The starting design is a 64-residue minibinder that lays two helices against a restriction endonuclease from Chromohalobacter.

Target sequence: MTHIGTFITESETSVKEKLSQALETLLERDSHLLTASATERSLSFRLGMYLQQAFPDWDVDIEYNRWSGPCKRTRHMTTVSHTADTDARTAYPDIIIHHRGTHENLAAIEVQKSTNSFGKHQDIKKIQSYKRDSGFHHAIFVDIGVGDDAGRTQVELMP

Starting binder: SESFLARLSREARPYMRKMHKYNKQIEAAEASGDGGAEERKKEAQRKYREAKAEKLATVERLRQ

This is the structural model for those sequences.
């Protein structure tokens, strides 16, 4: 058997191309959500669906592993002595591309529906920490224009 | 040079800005309730559908 444990990654170029395909579908299918300034959660759901179509061999999850995800009862045990750790762990990416039950973490994606210098700077720092600390091969920031900015998209891959 | 996504975003944007504008006019007419509000709403909805059709035509042209 050759390459059963094959290193399974996608290049930065391949990931960017597939993400672009998902965003093109969003622009084509979801103009109403964009022009009506839908919530970031609504946009992340639509984009996640299109990403799953573009990454059929991966698992695409939204709001995965929020602090309460591993065990909801753990919150009771950590609120007394681990509040700071709990708060840090609630900062998971908006969308992840991975293989569930493995350490194969392809991409972490932050979605923002408006350009904000303070918000963008903080989101970039946040997504970079996921790459460094959680082993995602790609960390990506996506800015989606809504309302008067509908139709504008911006994708930044982090080093 | 320019990616397809960037070109799509740029060329679709004028029509999507019209859609946003007409959405605001629909909302204003719904909130107003005066004697001309229903007619203004219907006209804004018509213009919205026109702008959306133009956006979709632009997308189709760019994918060729």
């Amino acid at each position: 058997m050759t390459h059963i444990g094959t290193f399974i990654t996608e290049s930065e170029t391949s990931v960017k191309e597939k993400l672009s395909q998902a965003l093109e579908t969003l622009l084509e299918r979801d103009s109403h959500l964009l022009t009506a300034s839908a919530t970031e959660r609504s946009l992340s759901f639509r984009l996640g669906m299109y990403l799953q179509q573009a990454f059929p061999d991966w698992d695409v999850d939204i709001e995965y592993n929020r602090w309460s995800g591993p065990c909801k009862r753990t919150r009771h045990m950590t609120t007394v002595s681990h509040t700071a750790d709990t708060d840090a762990r609630t900062a998971y990416p908006d969308i992840i591309i991975h293989h569930r039950g493995t350490h194969e973490n392809l991409a972490a994606i932050e979605v923002q529906k408006s350009t904000n210098s303070f918000g963008k700077h903080q989101d970039i720092k946040k997504i970079q920490s996921y790459k460094r600390d959680s082993g995602f091969h790609h960390a990506i920031f996506v800015d989606i224009g809504v309302g008067d900015d509908a139709g504008r998209t911006q994708v930044e891959l982090m080093p | 040079s320019e990616s397809f996504l960037a070109r799509l975003s740029r060329e679709a944007r004028p029509y999507m800005r019209k859609m946003h504008k007409y959405n605001k006019q629909i909302e204003a007419a719904e909130a107003s309730g005066d004697g001309g509000a229903e007619e203004r709403k219907k006209e804004a909805q018509r213009k919205y559908r026109e702008a959306k059709a133009e956006k979709l035509a632009t997308v189709e042209r760019l994918r060729q």

All structures and binding changes here are computed by a model, not measured.

The binder's first helix makes most of the contacts. It runs along a helical stretch of the target, from Ser20 to Thr35, and a target loop, from Gly147 to Arg152, with binder Met16 touching both. The second helix adds contacts, mostly polar, around target Glu28, Ser31 and His32.

Every replacement is in the binder. Each mutant is compared with the baseline, the best design so far.

## Mutant 1: M16Q

Binder Met16 packs against target Ser31, Leu34, Thr35, Ala150 and Gly151. Is M16Q bad news for binding?

Prediction: Yes, very bad news. The model cannot place this mutant reliably. Glutamine is about methionine's size, but its polar amide probably suits this largely nonpolar site poorly.

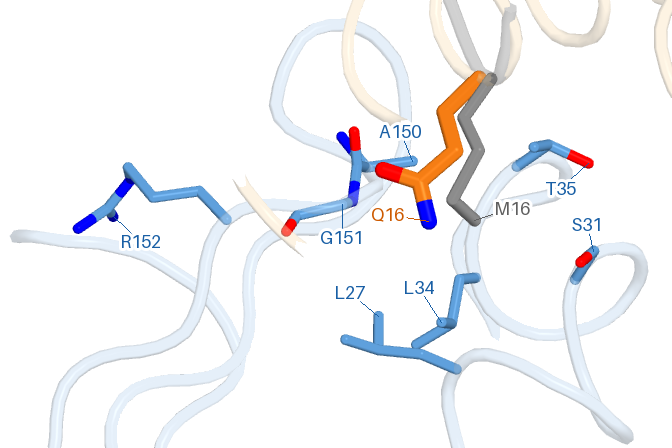
M16Q laid onto the baseline's pose near target Leu34, Thr35 and Ala150, with the old side chain gray, the new one orange and target residues blue. Throughout, dashed lines are the polar contacts of just the one model drawn; some don't hold up in repeat predictions, and the text doesn't count them.

## Mutant 2: N23T

Binder Asn23, on the first helix, hydrogen-bonds to target Thr35. Would N23T make the binder better?

Prediction: Probably not; it looks unchanged, and the baseline stays. Threonine only grazes target Thr35, which suggests that the bond contributes little here.

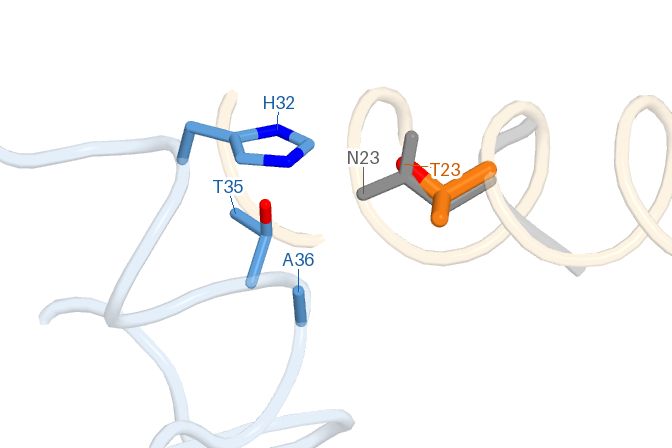
N23T beside target His32, Thr35 and Ala36.

## Mutant 3: M16W

Binder Met16 lies between the target's helical stretch and its loop. In which direction does M16W shift affinity?

Prediction: Upward; affinity likely rises, and M16W joins the baseline. Tryptophan keeps all of methionine's partners and also reaches target Leu27. Its broad ring probably fills the site more completely, outweighing a few contacts lost elsewhere.

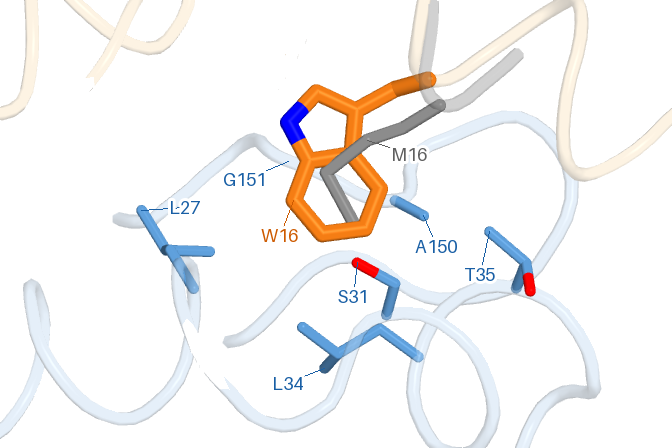
M16W among target Leu27, Leu34, Thr35 and Ala150.

## Mutant 4: K24R

Binder Lys24, on the first helix, has no lasting contact with the target. Is K24R beneficial, detrimental or neutral?

Prediction: Neutral, so it is not kept. Arginine carries the same charge and likewise finds no steady partner.

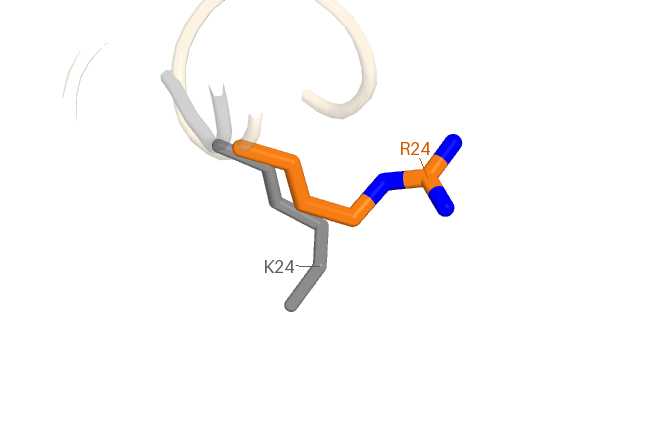
K24R, with no target residue near enough to draw.

## Mutant 5: F4Y and R13Y

Binder Phe4 rests on target Glu24. Binder Arg13 hydrogen-bonds to the backbone of target Asp148 and lies near the positive target Arg152. Might the F4Y, R13Y mutant bind more poorly?

Prediction: Yes, far poorer binding is expected. No dependable bound structure emerges. Tyrosine may be a poor substitute for flexible arginine beside the loop, but either replacement could be responsible.

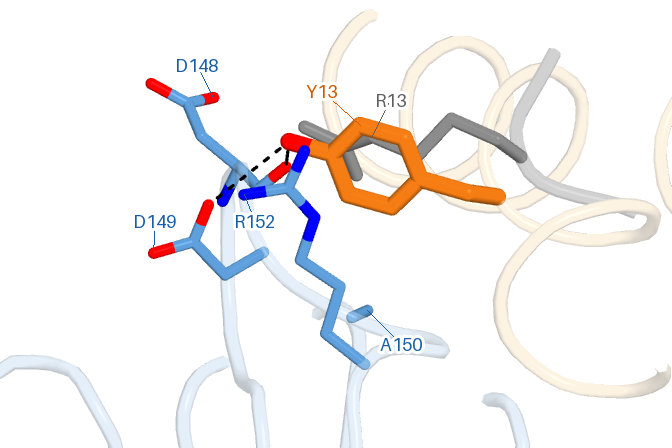
R13Y near target Asp148, Asp149 and Arg152.

## Mutant 6: L8D and R13K

Binder Leu8 packs against target Leu27, while binder Arg13 bonds to the target loop's backbone. Is L8D with R13K affinity-enhancing, affinity-reducing or neutral?

Prediction: Strongly affinity-reducing, with no convincing placement on the target. Putting a charged aspartate against a leucine is a plausible cause, though R13K may share the blame.

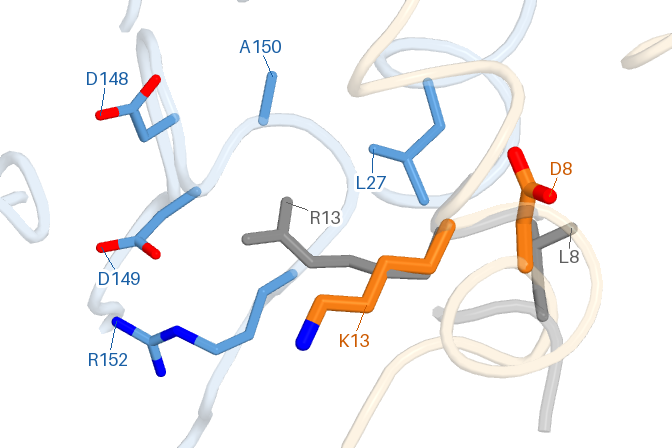
L8D and R13K with target Leu27, Asp148 and Arg152.

## Mutant 7: H20T

Binder His20 hydrogen-bonds to the backbone of target Thr35 and leans on target Gly147 and Asp148. Is H20T bad news for binding?

Prediction: No, it is very good news, and H20T enters the baseline. Threonine packs against target Gly147 and bonds to its backbone. Binder Lys24 gains a salt bridge to target Asp148 as binder Arg17 loses its own, and binder Arg13 and Asn23 each lose a hydrogen bond. The smaller side chain may let the loop settle more comfortably against the helix.

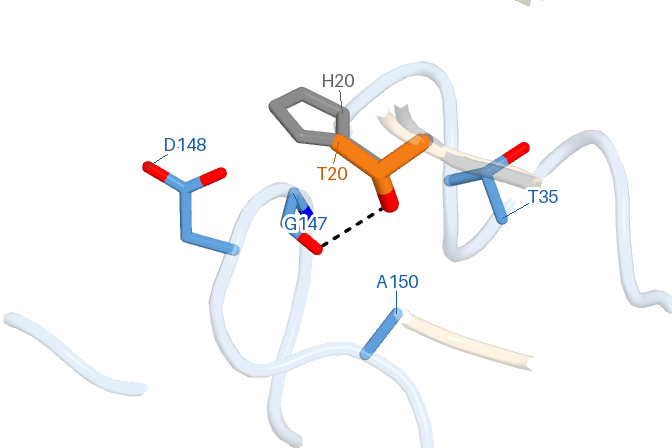
H20T beside target Thr35, Gly147 and Asp148.

## Mutant 8: W16I and N23D

Binder Trp16 reaches from target Leu27 to the loop, while binder Asn23 now just brushes target His32, Thr35 and Ala36. Would W16I with N23D make the binder better?

Prediction: Probably not; it looks much worse. Isoleucine retains only target Ala150 and Gly151, and aspartate hydrogen-bonds to target Thr35. Lost packing on the helical stretch is a likely cost, although the new negative charge could also matter.

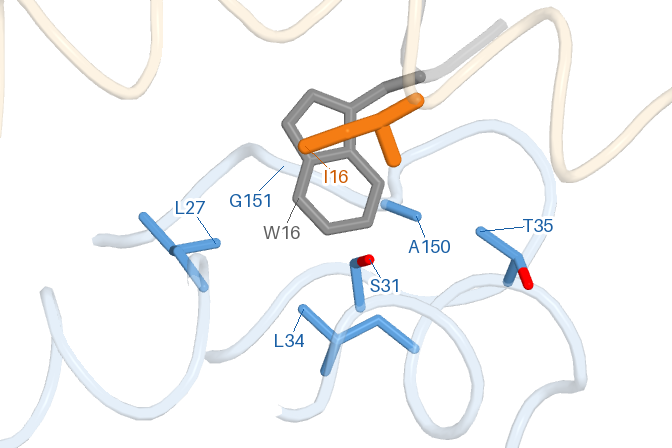
W16I with target Leu27, Leu34, Ala150 and Gly151.

## Mutant 9: F4Y and R63Q

Binder Phe4 lies against target Glu24, and binder Arg63, on the second helix, forms salt bridges with target Glu24 and Glu28. Which way do F4Y and R63Q move affinity?

Prediction: Downward; affinity likely drops sharply. Tyrosine preserves the packing, but glutamine makes neither salt bridge. That points toward the lost charge, without clearing F4Y.

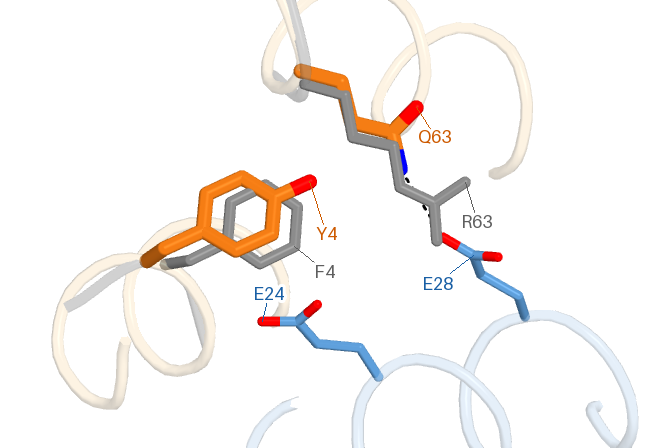
F4Y and R63Q beside target Glu24 and Glu28.

## Mutant 10: V59D

Binder Val59, on the second helix, lightly touches target Glu28. Which label fits V59D: beneficial, detrimental or neutral?

Prediction: Detrimental. Aspartate holds no stable contact, and binder Lys55 loses its hydrogen bonds to target Glu28 and Ser31. Repulsion from that glutamate probably disturbs the second helix's fit.

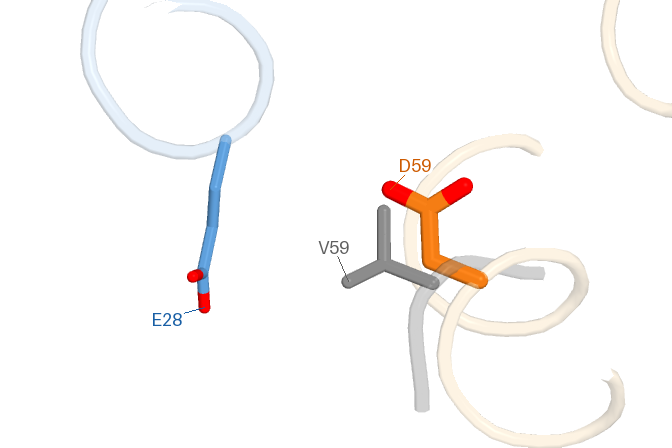
V59D near target Glu28.

## Mutant 11: W16F and N23T

Binder Trp16 fills the site between target Leu27 and Ala150, and binder Asn23 skims the surface around target Thr35. Might the W16F, N23T mutant bind more poorly?

Prediction: No; binding should be similar, and the baseline stands. Phenylalanine keeps tryptophan's partners except target Thr35, which the new threonine bonds to and packs against. Another aromatic ring seems acceptable, though the two effects could be cancelling.

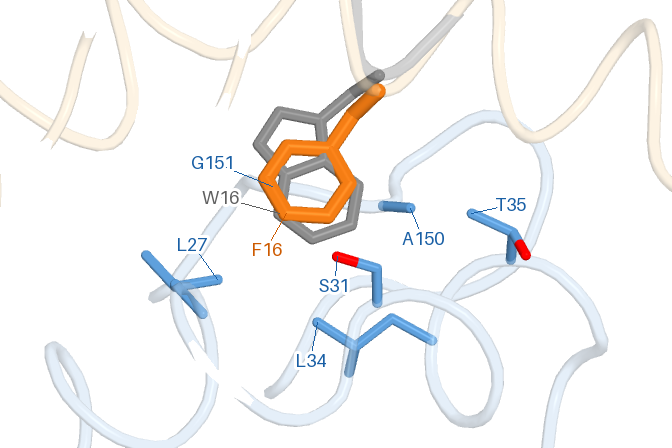
W16F among target Leu27, Leu34, Thr35 and Ala150.

## Mutant 12: T20E

Binder Thr20 sits against target Gly147 and bonds to its backbone. Does T20E enhance affinity, reduce it or leave it alone?

Prediction: It greatly reduces affinity, and the bound arrangement becomes uncertain. Glutamate is probably too long for a spot where threonine outdoes histidine, and it brings negative charge toward target Asp148.

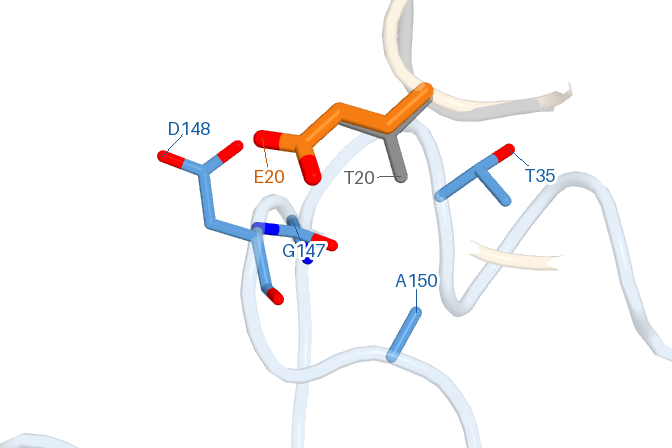
T20E laid onto the baseline's pose near target Gly147 and Asp148.

## Mutant 13: F4L and L5F

Early in the first helix, binder Phe4 touches target Glu24, and binder Leu5 touches target Ser20, Leu23 and Glu24. Are F4L and L5F bad news for binding?

Prediction: Yes, very bad news. Phenylalanine at position 5 adds target Leu27, but leucine at position 4 loses its hold and binder Lys55 loses hydrogen bonds. The missing ring at 4, the added bulk at 5, or both may spoil the fit.

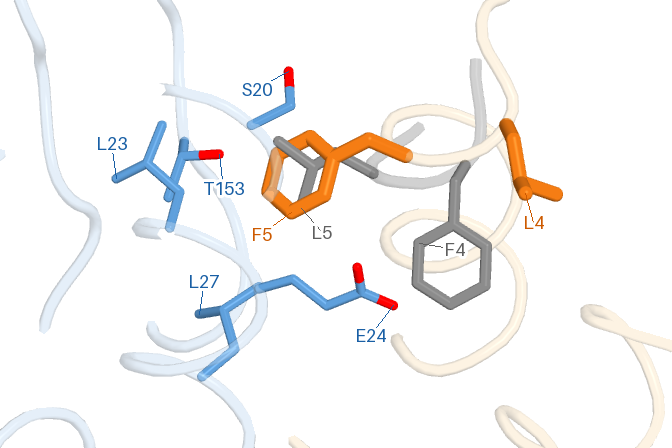
F4L and L5F with target Ser20, Leu23, Glu24 and Leu27.

## Mutant 14: L5F and K55Y

Binder Leu5 nestles against target Ser20, Leu23 and Glu24. Binder Lys55 hydrogen-bonds to target Ser31 and the backbone of target Leu27 and Glu28. Would L5F with K55Y improve the binder?

Prediction: Probably not; it looks far worse. Phenylalanine shifts onto target Leu23, Leu27 and Thr153, while tyrosine meets target Leu27 with none of lysine's bonds. Lysine's amino group suits backbone oxygens, so its loss may hurt, but the two effects cannot be separated.

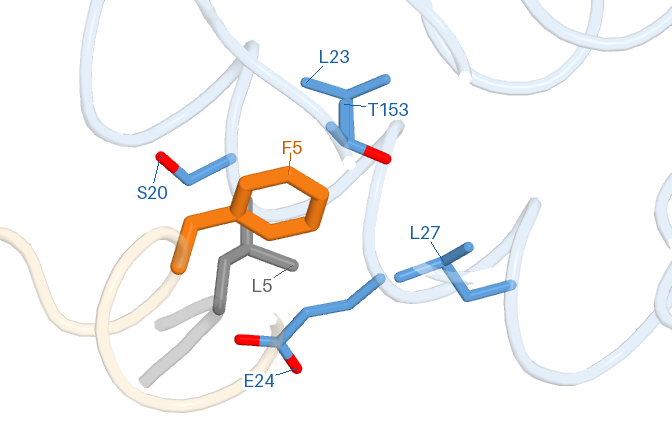
L5F near target Leu23, Leu27 and Thr153.

## Mutant 15: N23Q and Y48R

Binder Asn23 grazes target His32, Thr35 and Ala36, and binder Tyr48, on the second helix, hydrogen-bonds to target Thr35. In which direction do N23Q and Y48R shift affinity?

Prediction: Downward; affinity likely falls a long way. Both new side chains bond to target His32, and glutamine packs against target Thr35 and Ala36. Binder Lys55 loses its bond to target Ser31, but the contacts do not readily explain so large a drop.

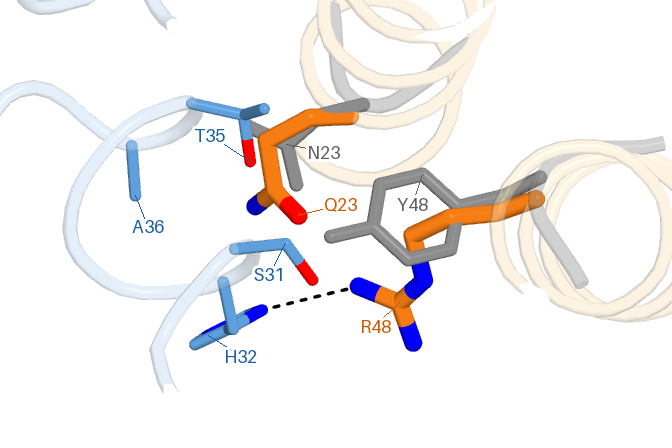
N23Q and Y48R around target Ser31, His32 and Thr35.

## Mutant 16: N23T and K24R

Binder Asn23 makes only glancing contacts around target Thr35, while binder Lys24 pairs with target Asp148. Is N23T with K24R beneficial, detrimental or neutral?

Prediction: Beneficial, and both join the baseline. Threonine bonds to target Thr35 and packs against it and target Ala36, while arginine keeps the salt bridge. Each looks neutral alone on an earlier baseline, so the gain may depend on their pairing or on the contacts rearranged by H20T.

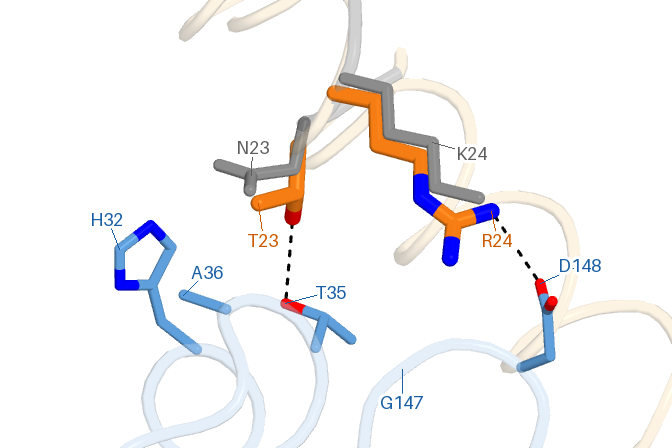
N23T and K24R with target Thr35, Ala36 and Asp148.

## Mutant 17: F4N

Binder Phe4 still rests on target Glu24. Might the F4N mutant bind more poorly?

Prediction: Yes, poorer binding is expected. Asparagine makes no lasting contact, probably because it is too small and polar to cover the glutamate's carbon chain as the ring does.

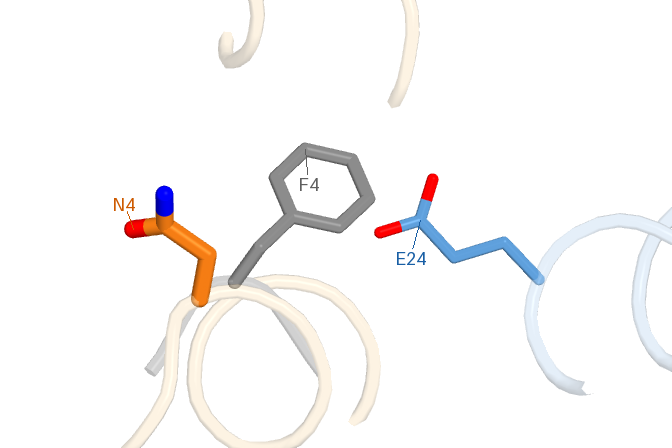
F4N near target Glu24.

## Mutant 18: R24K and R63K

Binder Arg24 pairs with target Asp148, and binder Arg63 with target Glu24 and Glu28. Is R24K with R63K affinity-enhancing, affinity-reducing or neutral?

Prediction: Affinity-reducing. Lysine at 24 keeps its salt bridge, but lysine at 63 holds only target Glu28. Arginine's wider charged group may span two acids better, though either replacement could contribute.

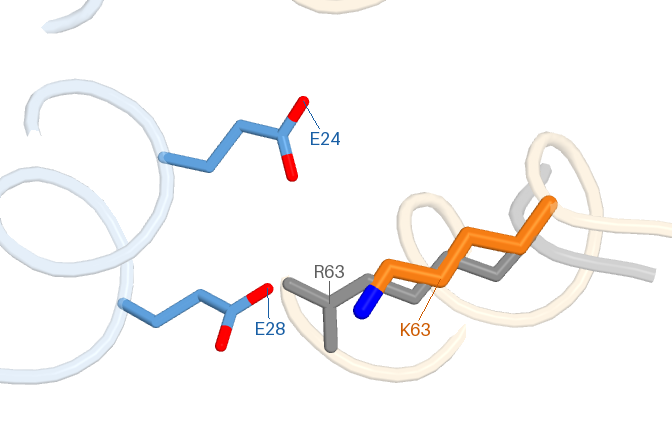
R63K beside target Glu24 and Glu28.

## What does this target want from a binder?

The best design is mutant 16, which carries M16W, H20T, N23T and K24R. It is predicted to bind far better than the starting design, with a confidently modelled interface.

Final binder: SESFLARLSREARPYWRKMTKYTRQIEAAEASGDGGAEERKKEAQRKYREAKAEKLATVERLRQ

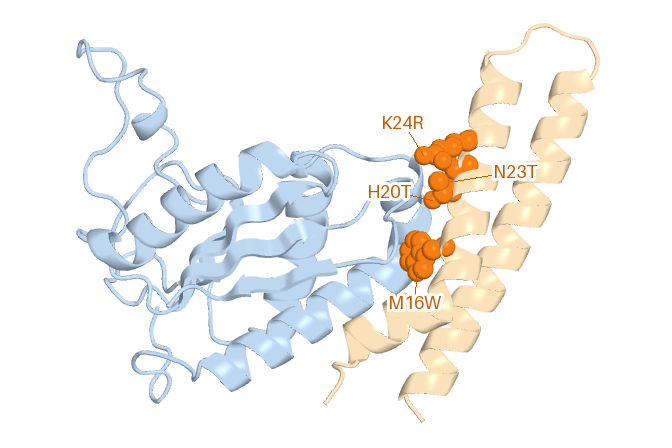
The final complex, with the target pale blue, the binder pale orange and the side chains that differ from the start as orange spheres.

The predictions favor a large aromatic residue at binder position 16, spanning target Leu27, Leu34 and the loop, and a small hydrogen-bonding threonine at 20, against target Gly147. These are the two gains traced to single replacements. With them in place, the model prefers threonine at 23, on target Thr35 and Ala36, together with arginine at 24, facing target Asp148.

Around that core, the predictions favor keeping binder Phe4 on target Glu24. They also support keeping binder Leu5 for packing, Tyr48 and Lys55 for hydrogen bonds, and Arg63 for the target's Glu24 and Glu28, although that evidence comes from paired replacements.

They argue against glutamine at binder position 16, asparagine at 4, and acidic residues at 20 or 59, close to the target's own acids. Less certainly, they also disfavor isoleucine at 16, extra bulk at 5, a negative charge at 8 and replacing binder Arg13.